How can an antibody grip a surface where greasy side chains lie among charged ones? Burying nonpolar groups is favorable, but charges and backbone groups that lose their water need new partners. That is the problem posed by this site, made of helices and loops, on a cysteine-rich CPCC domain-containing protein from Bacillota (the sequence may be just one domain of it).

Target: MGYRCLCCGYLTLPVPDREAIGYICPVCFWENDVFLKKYTHKSACNRSLTLQEGEKNFIKFGACQERLVQYVREPKEEEIPPYYS

Starting antibody Fv: VH: EVQLVESGAEVKKPGASVKVSCKASGYTFTSYAIHWVRQAPGQRLEWMGWIGTDPDVNKYSQKFQDRVTITRDTSASTAYMELSSLRSEDTAIYYCARELRKSSSFSVAFPNPALAYWGQGTLVTVSS VL: QSALTQPASVSGSPGQSITISCTGTSSNVGYVRSASWFQQHPGKAPKLMLYDVSKRPSGVSSRFSGSKSGNTASLTISGLQAEDEADYYCSSFKYPFRLVFGGGTKLTVL

Folding the sequences together gives this model.
Amino acid sequence: MGYRCLCCGYLTLPVPDREAIGYICPVCFWENDVFLKKYTHKSACNRSLTLQEGEKNFIKFGACQERLVQYVREPKEEEIPPYYS
Amino acid sequence: EVQLVESGAEVKKPGASVKVSCKASGYTFTSYAIHWVRQAPGQRLEWMGWIGTDPDVNKYSQKFQDRVTITRDTSASTAYMELSSLRSEDTAIYYCARELRKSSSFSVAFPNPALAYWGQGTLVTVSS
Amino acid sequence: QSALTQPASVSGSPGQSITISCTGTSSNVGYVRSASWFQQHPGKAPKLMLYDVSKRPSGVSSRFSGSKSGNTASLTISGLQAEDEADYYCSSFKYPFRLVFGGGTKLTVL
């Protein structure tokens, strides 16, 4: 069972996000940045995007950055979390 | 009690625009996405797009993306759908609908809307 | 953008069971928990009958059930009643973040 990517929410991380140093989510291509303290902080390894911006880009384009859409894949069935709020 | 109340019927000429409102009550407006769905007389349901409020983002059907704008006014608990460059084939009933489940930071990963609550529909007639 | 494929009409007698199919692709109906079903009586807004393939909202009769195999979702209505006569639409998530409806099925209760 994978762990949630902070950008797209699919269970693509092999370990919890705080431990997934530099891991690139295959579904949205966000590079996990363990130094981010807030959803609105800029991430240098993601071209200074915030998680908020990455999330919006993923909704719009299907990747955390428009330029990366050709590299992503759809989530696998096991990467889709139960939807509960 | 969740309610979605839409604005009244509209009659428009080709080339004009229409803006339909959807006033929500009985729940926390910013917690749920709103979708717009239309139905031409005797025709199937046709999805137009949705708007979320946390995050503040929207997505449109490919068919409508060049002509539709979906917006909201959080202080009025109201969603809007505007369709421009109207044609006679845009004559339809326009529905707003709310998802069953709350939007959250994880809702980006869960694109399975269950359109549980519907407005009464707004008839828009486009005639020359 | 193609509608999901539904039969144009189905019919059944009171007390019988009927099934309505909804066929799409792996990126919509074939996606997990993607399908919903709506009942629409003439002049009325659609009513959600099933979501996530087989889940019923509160207040929907257990006579309505859903299933999926591959890229085809199915709505089954058991113990058919006169008030079940309506149009039925499937919808599905379409990756990413879009929705698509089927063409609709007119159910006649004879």
């Amino acid at each position: 069972m994978g762990y949630r990517c902070l950008c797209c929410g699919y269970l693509t991380l092999p370990v919890p996000d705080r431990e997934a140093i530099g891991y690139i989510c295959p579904v949205c291509f966000w590079e996990n940045d363990v130094f981010l303290k807030k959803y609105t902080h800029k991430s240098a390894c993601n071209r200074s995007l915030t998680l908020q911006e990455g999330e919006k880009n993923f909704i719009k384009f299907g990747a955390c950055q428009e330029r990366l859409v050709q590299y992503v894949r759809e989530p696998k069935e096991e990467e889709i979390p139960p939807y509960y709020s | 009690e969740v309610q979605l109340v839409e604005s009244g019927a509209e009659v428009k000429k080709p080339g004009a625009s229409v803006k339909v409102s959807c006033k929500a009550s009985g729940y926390t407006f910013t917690s749920y996405a709103i979708h717009w769905v239309r139905q031409a007389p005797g025709q199937r349901l046709e999805w137009m797009g949705w708007i979320g409020t946390d995050p503040d983002v929207n997505k449109y059907s490919q068919k409508f993306q060049d002509r539709v704008t979906i917006t909201r006014d959080t202080s009025a608990s109201t969603a809007y759908m505007e369709l421009s460059s109207l044609r006679s084939e845009d004559t339809a009933i326009y529905y707003c609908a709310r998802e069953l489940r709350k939007s959250s930071s994880f809702s980006v990963a869960f694109p399975n809307p269950a359109l549980a609550y519907w407005g009464q529909g707004t008839l828009v007639t486009v005639s020359s | 953008q193609s509608a999901l494929t539904q039969p144009a009409s189905v019919s059944g007698s009171p007390g019988q069971s009927i099934t309505i199919s909804c066929t799409g692709t792996s990126s919509n109906v074939g996606y997990v928990r993607s399908a919903s079903w709506f009942q629409q009586h003439p002049g009325k807004a659609p009513k959600l009958m099933l979501y996530d393939v087989s889940k019923r909202p509160s207040g929907v009769s257990s006579r309505f059930s859903g299933s999926k195999s591959g890229n085809t979702a199915s709505l089954t209505i058991s113990g058919l009643q006169a008030e079940d006569e309506a149009d039925y639409y499937c919808s599905s998530f379409k990756y990413p973040f879009r929705l698509v409806f089927g063409g609709g099925t007119k159910l006649t209760v004879l």

Numbering runs sequentially along each chain. Antibody residues are marked heavy or light, and the starting design is the first running best. All structures and outcomes here are computed predictions, untested by experiment.

## Heavy 50 and light 95

Q: Does heavy W50L/light Y95H compromise binding relative to the running best?

A: Yes, it is predicted to compromise it severely. Heavy Trp50 in CDR-H2 packs against target Ile59, and light Tyr95 in CDR-L3 against target Glu74 and Pro75. The variant has no reliable pose. Both replacements are smaller and may cover these surfaces less well, though their effects cannot be separated.

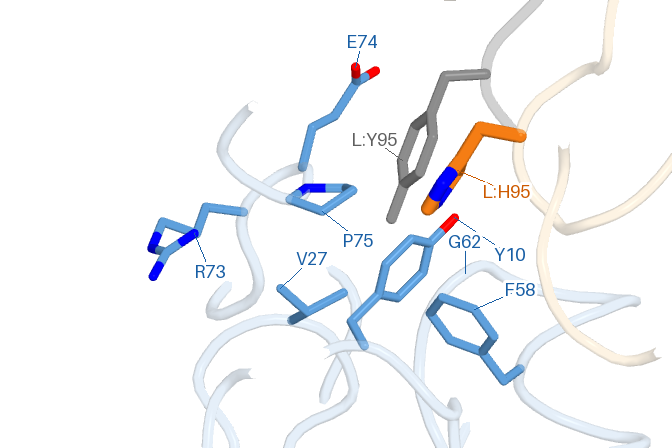
Light Y95H near target Glu74 and Pro75, with the old side chain gray, the new one orange and target residues blue. These views use one predicted model apiece and draw its polar contacts as dashes; a bond that most other predictions lack is treated as absent in the text.

## Heavy 108 and 112

Q: Might the heavy V108F/N112V variant be expected to bind more poorly?

A: Yes, much poorer binding is expected. In CDR-H3, heavy Val108 sits against target Glu55, Phe58 and Ile59, while heavy Asn112 has no steady contact. The variant cannot be placed with confidence. Phenylalanine may be too bulky against that helix, or losing asparagine may disturb the loop.

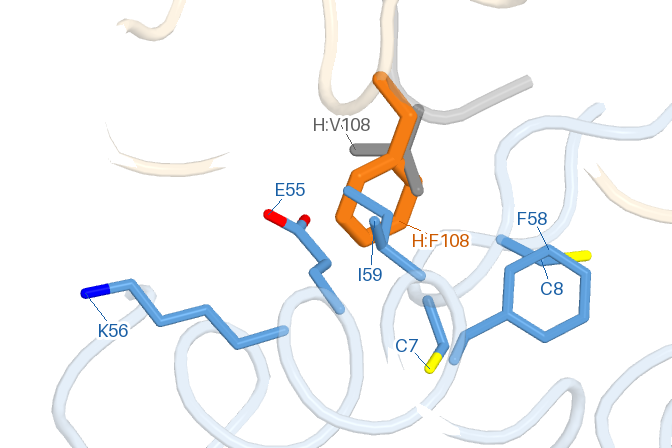
Heavy V108F beside target Glu55, Phe58 and Ile59.

## Light 32 and 97

Q: Is binding preserved, improved, or reduced following light V32G/F97M?

A: Greatly reduced, in the prediction. Light Val32 in CDR-L1 rests on target Glu77 and Ile80, and light Phe97 in CDR-L3 on target Phe58 and Ile59. No dependable pose emerges. Glycine removes a side chain and methionine replaces a rigid ring with a flexible chain, so both patches may loosen.

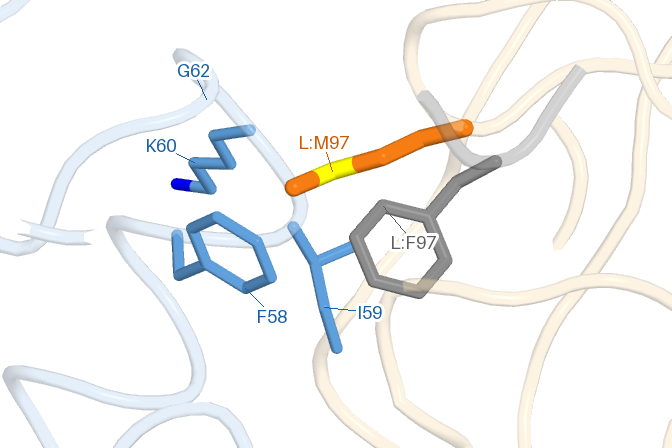
Light F97M near target Phe58 and Ile59, with the variant laid onto the earlier pose.

## Heavy 101 and light 32

Q: Does heavy R101K/light V32G weaken binding relative to the running best?

A: Yes, the predicted loss is large. Heavy Arg101 in CDR-H3 lies against target Tyr83, and lysine keeps its charge. Light Gly32 again has no side chain for target Glu77 and Ile80, and the pose is again uncertain. Suspicion falls on the shared glycine, although it is never tried alone.

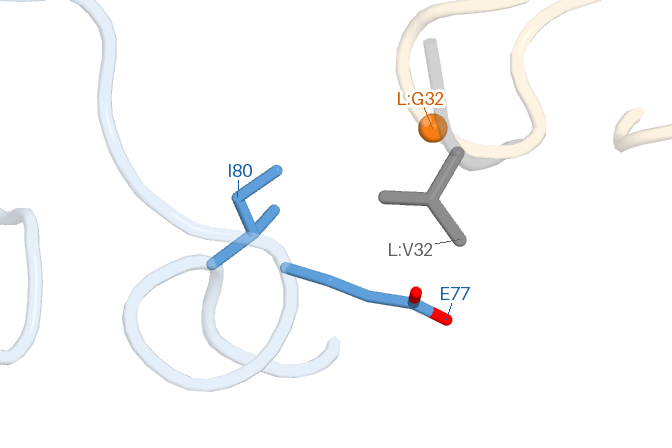
Light V32G near target Glu77 and Ile80, with the variant laid onto the earlier pose.

## Heavy 56 and light 27

Q: Would heavy D56N/light S27G be expected to bind more poorly?

A: Yes, poorer binding is expected. Heavy Asp56 in CDR-H2 only grazes target Lys56, as light Ser27 in CDR-L1 does target Glu74. Such faint contacts hardly explain why the variant lacks a trustworthy pose. Lost charge attraction or a floppier loop could contribute.

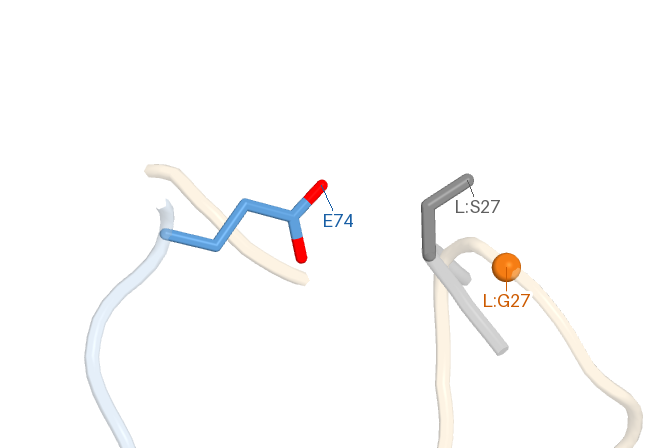
Light S27G near target Glu74.

## Heavy 108 and light 33

Q: Is binding preserved, improved, or reduced with heavy V108L/light R33G?

A: It is predicted to be sharply reduced. Light Arg33 in CDR-L1 hydrogen-bonds to the backbone of target Pro81, and glycine has no side chain to do so. Leucine enlarges heavy Val108 where it meets target Glu55, Phe58 and Ile59. Crowding would fit both substitutions at heavy 108, but the pose is unresolved and either mutation could be responsible.

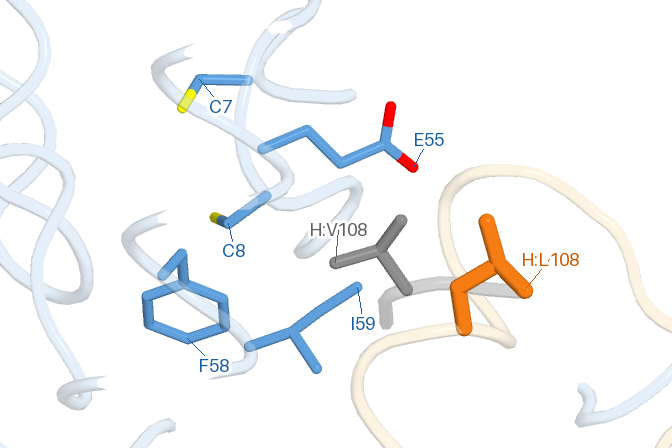
Heavy V108L beside target Glu55, Phe58 and Ile59.

## Heavy 104 and 105

Q: Does heavy S104V/S105R compromise binding relative to the running best?

A: No, it is a predicted improvement. Of these CDR-H3 serines, heavy Ser104 has no steady contact and heavy Ser105 just brushes target Glu55. Now heavy Val104 packs on target Tyr84, while heavy Arg105 forms a salt bridge with target Glu55, hydrogen-bonds to the target Leu6 backbone and lies against target Tyr39. Arginine's reach and flat, charged tip plausibly suit all three partners.

Heavy Phe106 also gains target Leu6, while heavy Val108 loses target Glu55. Both mutations are carried forward in the new running best.

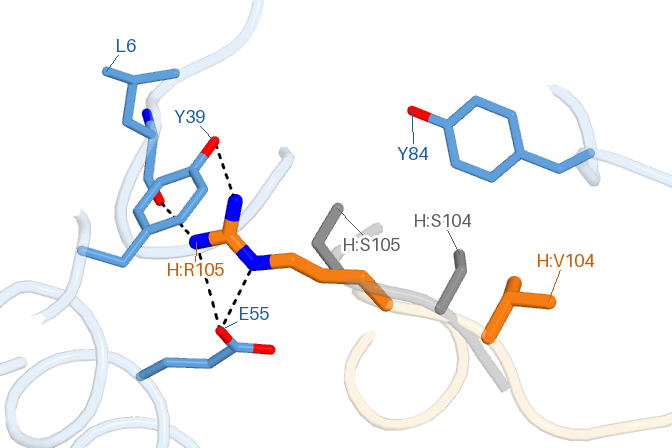
Heavy S104V/S105R with target Leu6, Tyr39, Glu55 and Tyr84.

## Heavy 110 and light 97

Q: Might heavy F110E/light F97M be expected to bind more poorly?

A: Yes, it should bind less well. Heavy Phe110 in CDR-H3 packs on target Pro81, whereas glutamate meets target Tyr83 instead, perhaps at a cost for bringing charge onto a ring. Light Met97 loses phenylalanine's hold on target Phe58 and Ile59. Light Tyr95 picks up target Phe58, but heavy Val104 loses target Tyr84. Both methionine variants thus hint that light 97 prefers its ring.

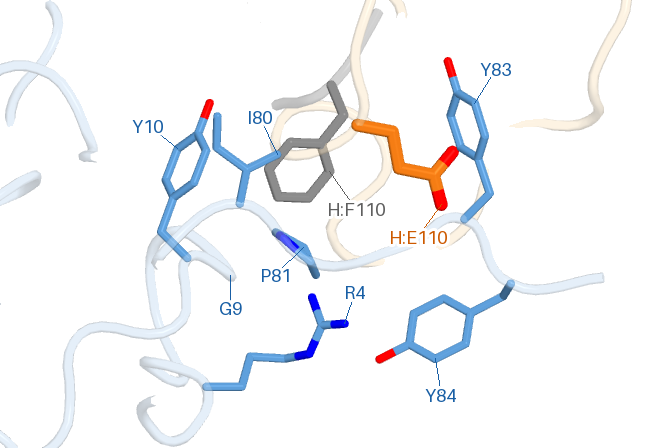
Heavy F110E near target Pro81 and Tyr83.

## Heavy 105 and 110

Q: Is binding preserved, improved, or reduced after heavy R105S/F110L?

A: Strongly reduced, as modelled. Returning heavy 105 to serine erases its contacts with target Leu6, Tyr39 and Glu55. Heavy Leu110 keeps phenylalanine's contact with target Pro81 and adds target Tyr83, so the missing arginine is the likelier cause.

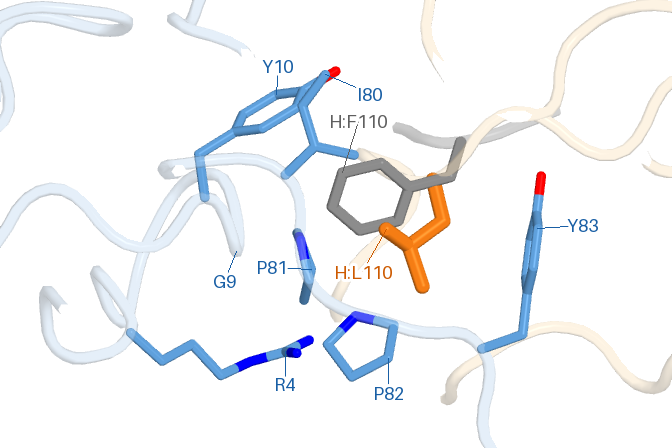
Heavy F110L near target Pro81 and Tyr83.

## Heavy 101 and 105

Q: Does heavy R101Y/R105N impair binding relative to the running best?

A: Yes, a major loss is predicted. Heavy Arg101 packs on target Tyr83, and heavy Arg105 links target Leu6, Tyr39 and Glu55. The variant's placement is doubtful, so its contacts are unknown. Both positive charges go, and short, neutral asparagine cannot form the salt bridge.

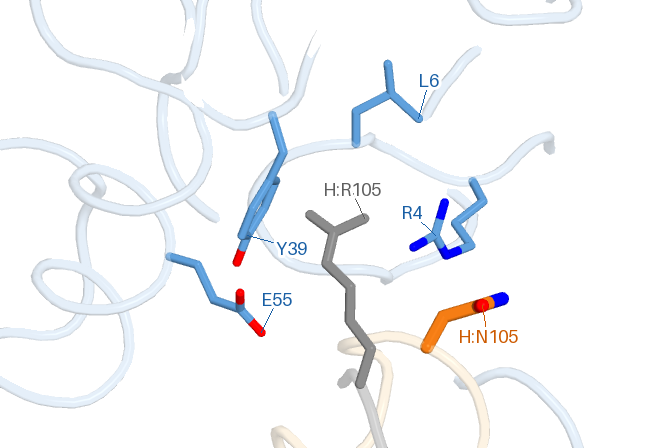
Heavy R105N near target Leu6, Tyr39 and Glu55.

## Heavy 101 and 113

Q: Might the heavy R101P/P113Q variant be expected to bind more poorly?

A: Yes, far poorer binding is expected. Heavy Arg101 leans on target Tyr83, while heavy Pro113 has no steady contact. The variant settles into no convincing pose. Proline restricts the backbone, so adding one and removing another may reshape CDR-H3.

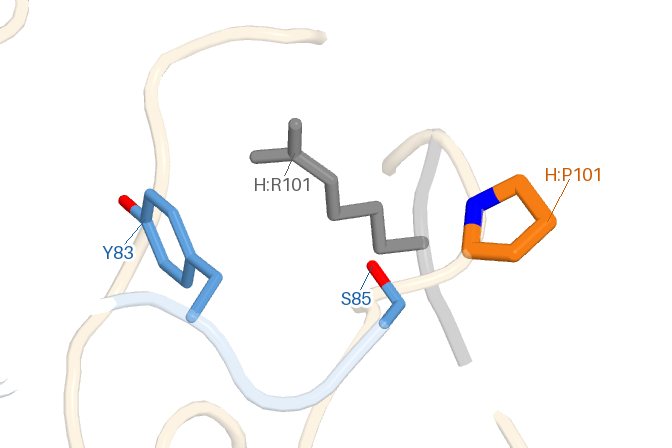
Heavy R101P near target Tyr83 and Ser85, with the variant laid onto the earlier pose.

## Heavy 104 and 105 revisited

Q: Is binding preserved, improved, or reduced following heavy V104F/R105W?

A: Much reduced, according to the prediction. Heavy Phe104 retains valine's contact with target Tyr84, and heavy Val108 regains target Glu55. Heavy Trp105 still packs on target Tyr39 but lacks arginine's salt bridge to target Glu55 and hydrogen bond to target Leu6. Bulk apparently cannot replace those polar links.

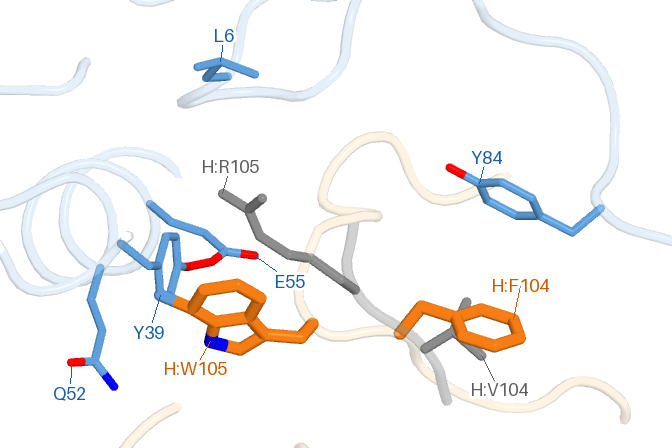
Heavy V104F/R105W with target Leu6, Tyr39, Glu55 and Tyr84.

## Heavy 59 and light 31

Q: Does heavy K59R/light Y31F compromise binding relative to the running best?

A: Yes, it is computed to do so badly. Heavy Lys59 in CDR-H2 hydrogen-bonds to the backbone of target Ile59 and Lys60. Light Tyr31 in CDR-L1 hydrogen-bonds to target Tyr10 and packs on target Pro75 and Ile80. Arginine has a broader tip and phenylalanine lacks the hydroxyl, but without a credible pose the cause remains open.

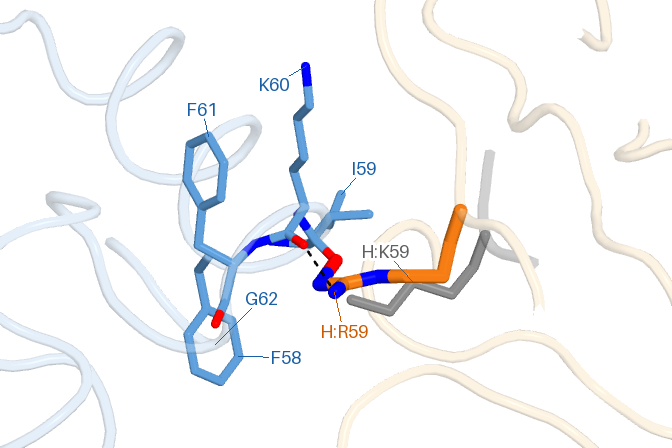
Heavy K59R near target Ile59 and Lys60.

## Heavy 57 and light 27

Q: Would heavy V57Q/light S27R be expected to bind more poorly?

A: Yes, weaker binding is expected. Heavy Val57 in CDR-H2 packs on target Lys56 and Ile59, and glutamine keeps only Ile59. Light Arg27 turns a glancing contact with target Glu74 into packing and a salt bridge. Heavy Asp56 also pairs with target Lys56, and heavy Pro111 reaches target Ile80. These gains leave the decline poorly explained, though exposed salt bridges often add little and glutamine may suit a greasy neighbor less well.

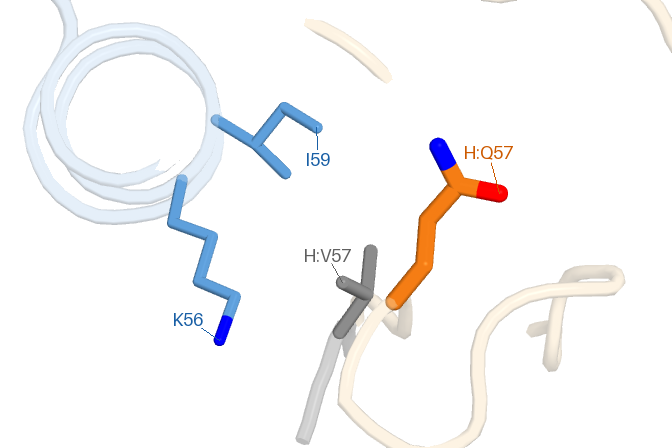
Heavy V57Q beside target Lys56 and Ile59.

## Heavy 105 and 106

Q: Is binding preserved, improved, or reduced with heavy R105S/F106R?

A: It is predicted to fall steeply. Heavy 105 gives up the side chain that meets target Leu6, Tyr39 and Glu55. Heavy 106 loses a ring that covers target Arg4, Leu6, Cys8, Gly9 and Glu55. No pose is secure, but shifting arginine along by one place evidently fails to compensate, perhaps because it approaches target Arg4.

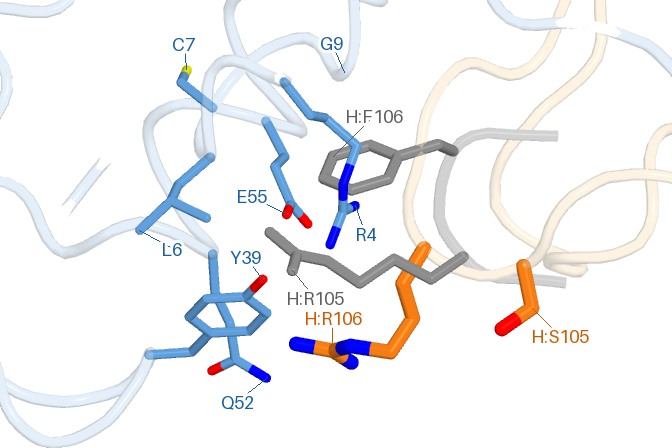
Heavy R105S/F106R near target Arg4, Leu6, Tyr39 and Glu55.

## Heavy 109 and light 31

Q: Does heavy A109V/light Y31E compromise binding relative to the running best?

A: No, the prediction is an improvement. Heavy Ala109 in CDR-H3 scarcely reaches target Cys8 and Tyr10, whereas valine packs on target Tyr10, Phe58 and Ile59, plausibly filling a nonpolar gap. Light Glu31 has no steady contact, so tyrosine's links to target Tyr10, Pro75 and Ile80 appear dispensable here.

Target Tyr83 loses heavy Arg101 but gains packing from heavy Pro113 and a backbone hydrogen bond from heavy Phe110. Heavy Lys59 trades its bond to target Lys60 for packing on target Ile59, and heavy Val57 leaves target Lys56. Neither mutation is isolated, and both join the running best.

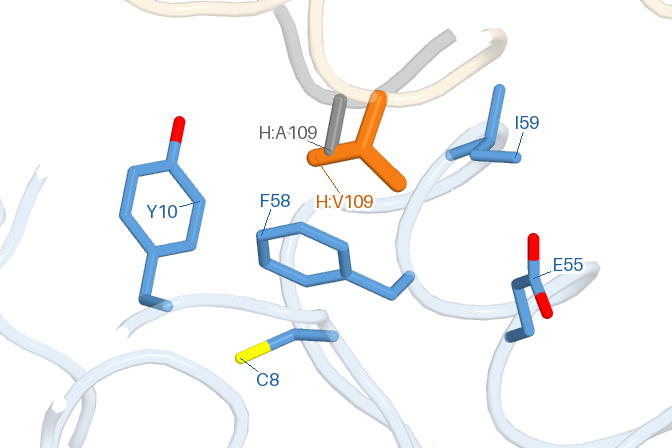
Heavy A109V with target Tyr10, Phe58 and Ile59.

## Heavy 55 and 101

Q: Might the heavy P55W/R101K variant be expected to bind more poorly?

A: No, it should bind better. Heavy Pro55 in CDR-H2 has no steady contact, but tryptophan's broad ring lies across target Gln52, Glu55, Lys56 and Ile59 on the helix. Heavy 101 shifts from target Ser85 to target Tyr84, which also gains a hydrogen bond from heavy Asn112 and packing from light Tyr51 and Asp52.

Either mutation may contribute, and both are kept. Lysine's presence here also strengthens the suspicion that light V32G caused their earlier joint decline.

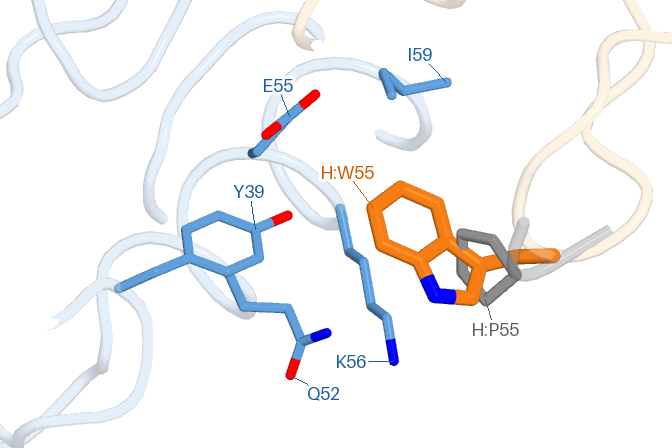
Heavy P55W against target Gln52, Glu55, Lys56 and Ile59.

## What the target wants

That variant is the overall best, with a confidently modelled interface and predicted binding far better than the start. It carries heavy P55W/R101K/S104V/S105R/A109V and light Y31E.

Final design: VH: EVQLVESGAEVKKPGASVKVSCKASGYTFTSYAIHWVRQAPGQRLEWMGWIGTDWDVNKYSQKFQDRVTITRDTSASTAYMELSSLRSEDTAIYYCARELKKSVRFSVVFPNPALAYWGQGTLVTVSS VL: QSALTQPASVSGSPGQSITISCTGTSSNVGEVRSASWFQQHPGKAPKLMLYDVSKRPSGVSSRFSGSKSGNTASLTISGLQAEDEADYYCSSFKYPFRLVFGGGTKLTVL

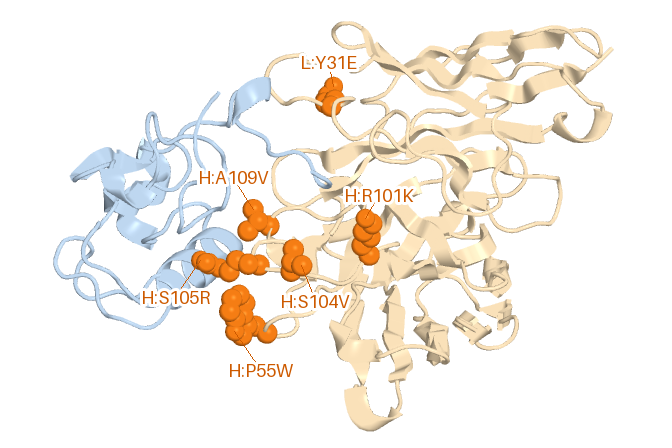
The final complex, with the target pale blue, the binder pale orange and side chains that differ from the start as orange spheres.

The predictions favor nonpolar cover around target Phe58 and Ile59: compact valines at heavy 57, 108 and 109, and rings at heavy 55 and light 97. They favor arginine at heavy 105, joining target Glu55, Tyr39 and the Leu6 backbone, beside heavy Phe106 on the cysteine-rich loop. Toward the target's tail, they favor heavy Phe110 on target Pro81 and Tyr83, heavy Lys101 and Asn112 at target Tyr84, and light Arg33 bonding to the backbone, now at target Ile80.

Because every mutation comes paired, the warnings are inferences. The predictions disfavor replacing heavy Arg105, enlarging heavy Val108, putting charge at heavy 106 or 110, moving prolines within CDR-H3, and introducing glycine into CDR-L1.